The target was a ROK family protein from Actinomycetota.

Target sequence: MSNVLGIDIGGSGIKGAPVDLEVGEFAEPRLRIPTPSKSSPKKVAEVLRKIVKNFEPTIGDGPVGISFPAPSRHGVIPFIANLDQGWAGLNAEEYLSEALDRPVTVVNDADAAGLGEVHYGAAKGVPGVVILTTLGTGIGTAILNDGILLPNTELGHVEIDGYDAEKRAAASIKDKKHMSYKYWAQKRLQKYYSFMEMLFTPDLFVVGGGVSKDHDKFFKFLKLDTPIVPATLFNRAGIIGAAFQADWRMSHPDTVTREKTKKAAKKAIAEAEKAEEKKDKEKSDK

Starting minibinder sequence: MSSDLKESFEAYEQLEIEESGDDGINPEAPALIYQAAKLLGISDIDELEILGDAVQDVFFEMLDVNGEVDPDEVLDAIREIYGR

The predicted pose of the binder on its target:
Amino acid sequence: MSNVLGIDIGGSGIKGAPVDLEVGEFAEPRLRIPTPSKSSPKKVAEVLRKIVKNFEPTIGDGPVGISFPAPSRHGVIPFIANLDQGWAGLNAEEYLSEALDRPVTVVNDADAAGLGEVHYGAAKGVPGVVILTTLGTGIGTAILNDGILLPNTELGHVEIDGYDAEKRAAASIKDKKHMSYKYWAQKRLQKYYSFMEMLFTPDLFVVGGGVSKDHDKFFKFLKLDTPIVPATLFNRAGIIGAAFQADWRMSHPDTVTREKTKKAAKKAIAEAEKAEEKKDKEKSDK
Amino acid sequence: MSSDLKESFEAYEQLEIEESGDDGINPEAPALIYQAAKLLGISDIDELEILGDAVQDVFFEMLDVNGEVDPDEVLDAIREIYGR
């Protein structure tokens, strides 16, 4: 079976669909259940069990991919603003894998959208460095190199000319301050994307978020060396991308932990100190 | 055959609407652009485009930083940019 369940956990709704990974499309209509008002891990897991049960005939005992509104550091949620604080510090992948009795992959929501667009959407077949930006209330970002995710980027929060970039360039700022598409593109987006070009020299920009449907009104005002295209999966991108990543993880298990990297760092420091001692000893030889 | 500011400004506004679709110029900025043009003696349509860009930059920077716009401060800033 190539159908893998993707789930998008939002502040107001939890949405799931099995994804036919051969084509990157929903195999069945999306199911939506309201997010519990107390969005604790336990309460959310109860909702996820209902979604899994509903789609079990189509997905069997296969893995589940989750688009989540926070970073996922190898399954651990380091902090969260938009759900219950019980998620902070939790290994959400381990917790939900046990609760759902199947492998679970947890991916940041912008990263999930980038995975969807690169493997099935606007950037399908484009090699190299792709940067997806979602222009909405803020600016979400995802970076992929040859289809492999660089996880948990937050490039909406880079500082440009002394300000937080999304506070000047997000689509909500255009709307709230009544900017024309021309002014917003020529001044706010131009500065943002030129800065991204300077930092990353990407091969392609993909622009998501609701405003990308109006790309014909503002792309014409951008003067960029990097090609720029609108996203094509829209509100399906996160579910599709999360499902893709869950399947990919079945053959590419994530074994990285903070404990392992701390241990490796201590070893590297100790070896550097040995090298200095040996260098000093050799210098003092006759 | 008039080339006065009023006719040039109407043409400038119409070109901005045509170029950017139905958005045109930010609704609160046109009066400031017109006032700045009058103050600086600018009535050429190409100069109005440059001026309109500068006025909108000052307007939105002030709105971003202060949460509100003082029209006199916008005009003062434009005078400094133009050296007048």

All structures and changes in binding were computed predictions, not measurements.

## Round 1

The binder received S to E at position 3, which lacked steady target contact, and G to P at loop position 24, which grazed target S180. With these substitutions, it was predicted to roughly match the starting design, which remained the baseline. E3 made no lasting contact, and P24 only brushed target M179 and S180.

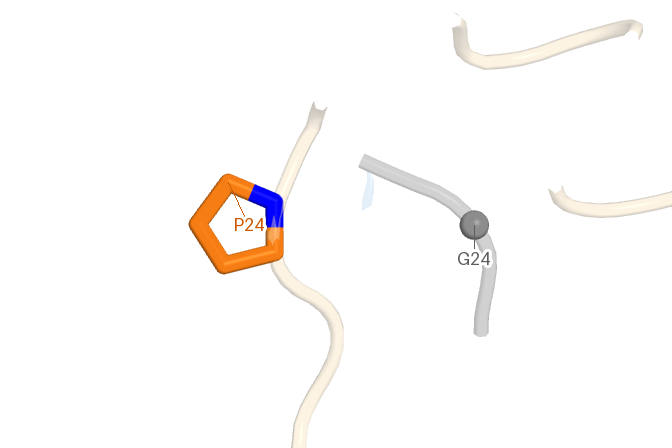
G to P at position 24, with the old binder overlaid on the new pose (throughout, old side chains are gray, new ones orange and any target residues blue). In every panel, a dashed line is a polar contact in that particular model; only those that persist from model to model count as bonds in the text.

## Round 2

S to E at position 3 was paired with S to T at loop position 43; neither serine engaged the target. Predicted binding was on par with the baseline, which was retained. The new residues made no steady contacts either.

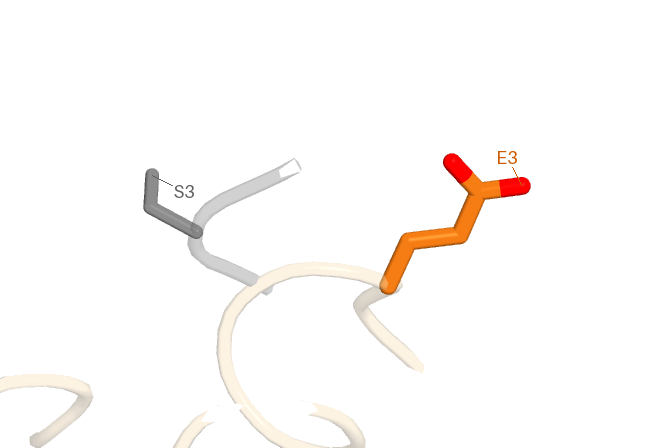
S to E at position 3, with the old binder overlaid on the new pose.

## Round 3

The substitutions were D to E at position 22, N to R at 26, L to Y at 63 and D to N at 64. In the loop, D22 grazed target K217 and N26 hydrogen-bonded to the target K177 backbone. In helix 3, L63 rested against target K177, and D64 formed salt bridges with target R168, K177 and R188.

The variant was predicted to bind far less strongly and was discarded. No reliable pose emerged. Neutralizing D64 amid positive charges plausibly contributed.

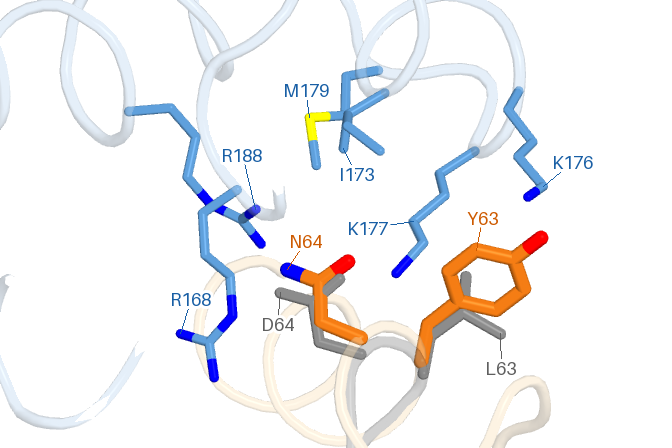
D to N at position 64 and L to Y at 63, overlaid on the earlier pose near target R168, K177 and R188.

## Round 4

This round combined N to Y at position 26, E to K at 61, L to M at 63 and D to K at 64. N26, L63 and D64 all contacted target K177, while E61 and D64 paired with target R168.

The modelled complex appeared far less stable, so the baseline stood. The binder could not be placed with confidence, perhaps because the new lysines were repelled by the target's basic patch.

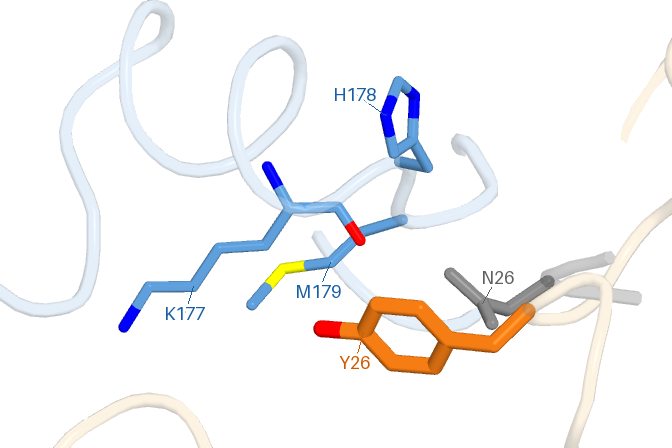
N to Y at position 26, overlaid on the earlier pose near target K177, H178 and M179.

## Round 5

I to E at position 17, in helix 1, accompanied P to L at 30, in helix 2. Neither original residue steadily contacted the target. Predicted affinity improved greatly, and this variant became the baseline.

E17 and L30 also lacked steady contacts, but the interface shifted. Binder S20 gained hydrogen bonds to the backbone of target Y181 and K182, and the binder G21 backbone bonded to target K217, while binder D23 lost its salt bridge to target K174 and its packing against Y181. Either substitution may have acted indirectly, by adjusting how helix 1 and the following loop were presented.

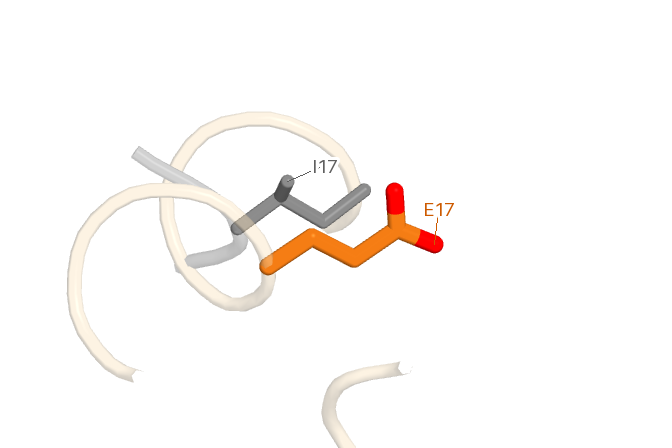
I to E at position 17.

## Round 6

The substitutions were D to E at position 4 (helix 1), D to S at 44 (a loop), and D to A at 76 and R to K at 79 (helix 4). None of these sites engaged the target. With them in place, the binder was predicted to outbind the baseline, and replaced it.

The new residues made no steady contacts. Binder D23 regained its interactions with target K174 and Y181, whereas binder G21 lost its bond to target K217, and binder D22 its contacts with target S180 and Y181. This exchange did not clearly explain the gain.

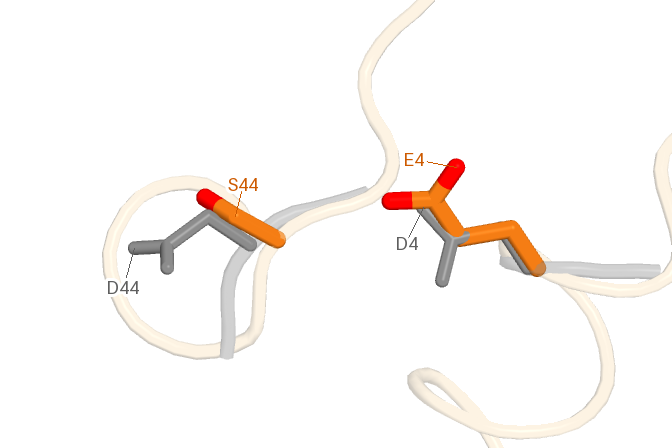
D to E at position 4 and D to S at 44.

## Round 7

This round introduced D to H at position 23, D to T at 57, F to E at 60 and D to V at 64. D23 had engaged target K174 and Y181, and D64 the basic patch. In helix 3, D57 bonded to target Y183 and K187, and F60 lay against target K177, M179 and Y183.

Computed binding was far weaker than that of the baseline, and no dependable pose was found. Lost salt bridges and a charge placed against a largely nonpolar surface were both likely costs.

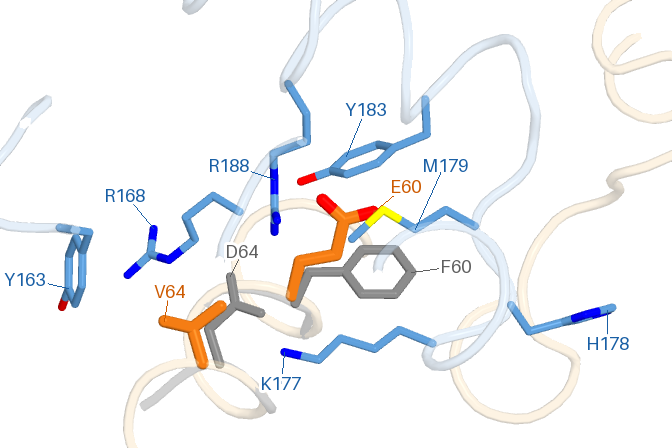
F to E at position 60 and D to V at 64, overlaid on the earlier pose near target R168, K177, M179 and Y183.

## Round 8

The substitutions were E to Y at position 19, D to H at 23, F to V at 60 and E to T at 61. E19, in helix 1, paired with target K182 and bonded through its backbone to target K220. D23 and E61 paired with target K174 and R168, respectively, and F60 covered target M179 and Y183.

The variant was expected to bind far less strongly. Its placement was uncertain, but removing acids and shrinking the aromatic side chain probably weakened both charge pairing and packing.

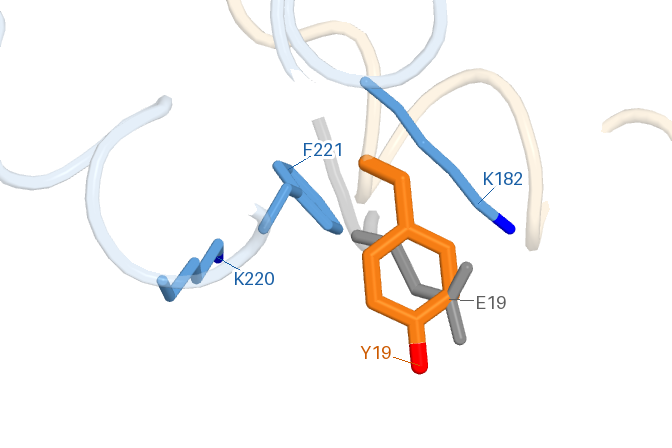
E to Y at position 19, overlaid on the earlier pose near target K182, K220 and F221.

## Round 9

E to R at position 16 was combined with E to D at 19, D to P at 57 and V to L at 65. Both glutamates had paired with target K182, D57 had bonded to target Y183 and K187, and V65 had skimmed target Y163 and R168.

The predicted complex appeared far less stable than the baseline and had no well-defined arrangement. Arginine may have repelled target K182, and proline, which lacks a backbone amide hydrogen, may have distorted helix 3.

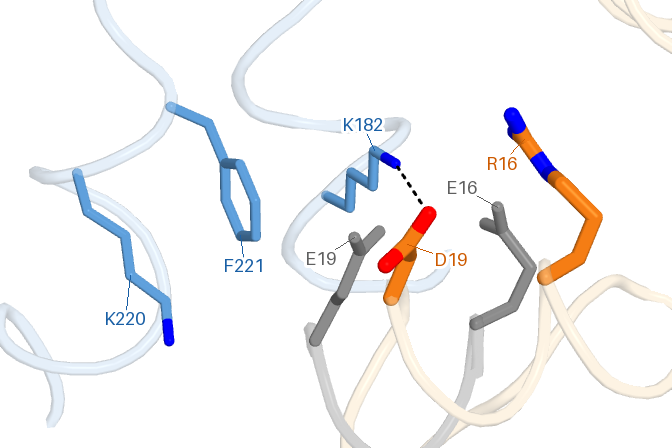
E to D at position 19 and E to R at 16, with target K182, K220 and F221.

## Round 10

The substitutions were P to A at position 27, E to R at 61, L to F at 63 and D to N at 64. P27, in helix 2, had no steady contact; the others faced the patch formed by target R168, K177 and R188.

Predicted affinity declined sharply from the baseline, with no trustworthy pose. As in round 4, helix 3 had lost negative charge that presumably complemented this patch.

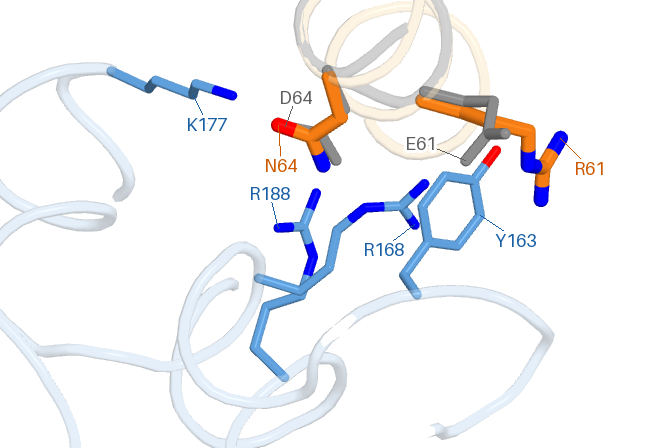
D to N at position 64 and E to R at 61, overlaid on the earlier pose near target R168, K177 and R188.

## Round 11

D to S at position 57 accompanied D to E at 64. D57 had bonded to target Y183 and K187, and D64 to target R168, K177 and R188.

With this pair, the binder was predicted to fall far short of the baseline, and its position was unresolved. Serine could not keep the salt bridge to target K187, and glutamate, although still acidic, may have been too long for position 64. Their effects were not separated.

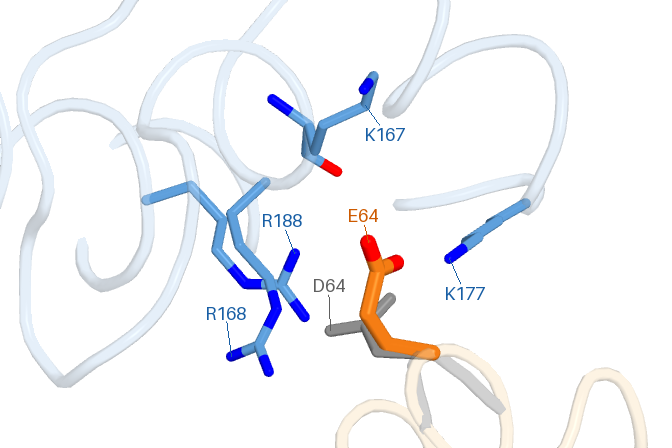
D to E at position 64, overlaid on the earlier pose near target R168, K177 and R188.

## Round 12

E to Y at position 61 and D to N at 64 replaced the acids that shared target R168. Modelled binding was much weaker than that of the baseline, and no convincing pose resulted. Both replacements were neutral, suggesting that removing charge here was costly even without reversing it.

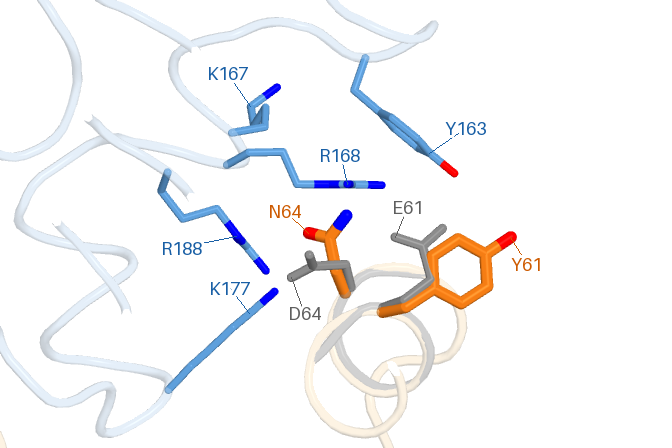
D to N at position 64 and E to Y at 61, overlaid on the earlier pose near target R168, K177 and R188.

## Round 13

The substitutions were E to M at position 19, N to D at 26, Q to M at 56 and F to E at 60. E19 had contacted target K182 and K220, N26 target K177 and H178, and both Q56 and F60 target Y183.

The variant was predicted to bind far less strongly and could not be reliably positioned. As in round 7, exchanging the F60 ring for a carboxylate was a plausible cause, alongside loss of the E19 charge.

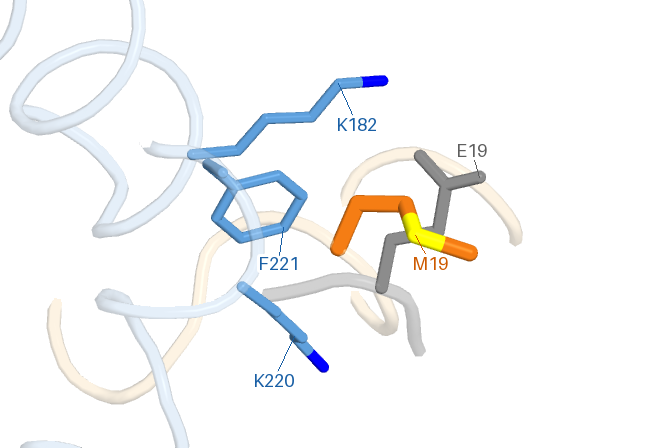
E to M at position 19, overlaid on the earlier pose near target K182, K220 and F221.

## Round 14

This round combined G to E at position 21, G to N at 24, F to Y at 60 and L to D at 63. The loop glycines had grazed target K217 and S180, respectively, while F60 and L63 both leaned on target K177.

The computed complex appeared far less stable than the baseline. Yet E21 and D63 formed salt bridges with target K220 and K177, respectively, and Y60 kept the ring's packing while bonding to the target H178 backbone. N24 brushed target H178 and S180. Binder S20, however, lost its bonds to target Y181 and K182, possibly because replacing the flexible glycines reshaped the loop.

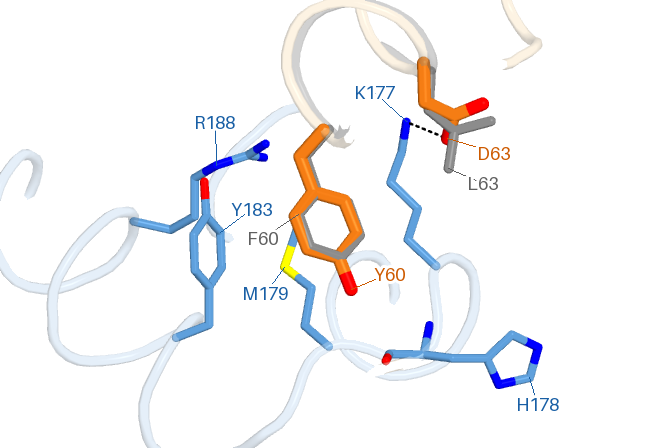
F to Y at position 60 and L to D at 63, with target K177, H178, M179 and Y183.

## Round 15

D to I at position 23 and E to K at 61 replaced the salt-bridge partners of target K174 and R168, respectively. Predicted affinity fell steeply from the baseline.

I23 only skimmed the target, and K61 made no steady contact. Binder E16, E19 and S20 also each lost an interaction, suggesting that the disruption spread to helix 1.

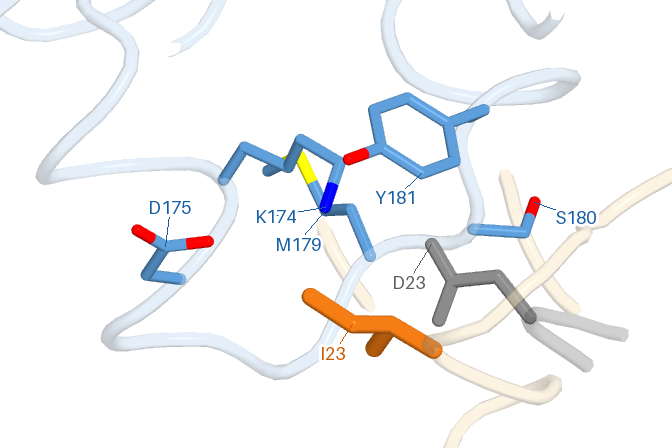
D to I at position 23, with target K174, D175, M179, S180 and Y181.

## Round 16

S to V at position 20 was paired with L to W at 63. S20 had bonded to the backbone of target Y181 and K182, and L63 had rested against target K177. With these substitutions, the binder was predicted to underperform the baseline.

V20 packed against target K182 and F221, and W63 still met target K177. The new nonpolar contacts may not have compensated for the lost serine hydroxyl, although tryptophan's bulk could also have contributed.

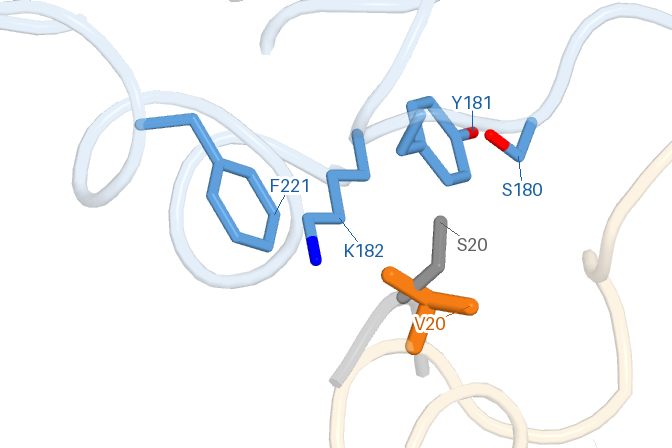
S to V at position 20, with target S180, Y181, K182 and F221.

## Final design and target preferences

The best design came from round 6 and was predicted to bind far more strongly than the start. It carried D to E at position 4, I to E at 17, P to L at 30, D to S at 44, D to A at 76 and R to K at 79.

Final sequence: MSSELKESFEAYEQLEEEESGDDGINPEALALIYQAAKLLGISSIDELEILGDAVQDVFFEMLDVNGEVDPDEVLAAIKEIYGR

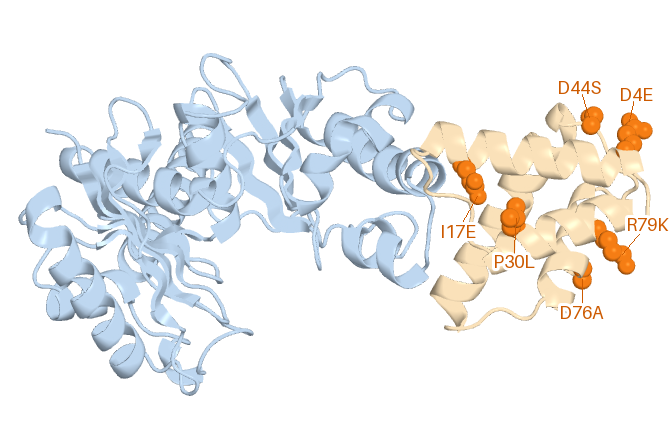
The final complex, with the target pale blue, the binder pale orange and side chains differing from the start as orange spheres.

The predictions favored an acidic binder face against this basic site: E16 and E19 for target K182, D23 for target K174, D57 for target K187, E61 for target R168, and D64 for target R168, K177 and R188. They also favored the F60 ring against target M179 and Y183, flanked by binder Q56 and L63, and small polar side chains at S20 and N26 to bond with the target backbone.

Variants that neutralized or reversed interface acids, replaced F60 or made position 20 nonpolar were disfavored, even when new contacts formed. Because substitutions came in groups, these individual preferences remained inferences. The predicted gains came from preserving the contacting residues and changing positions outside the interface.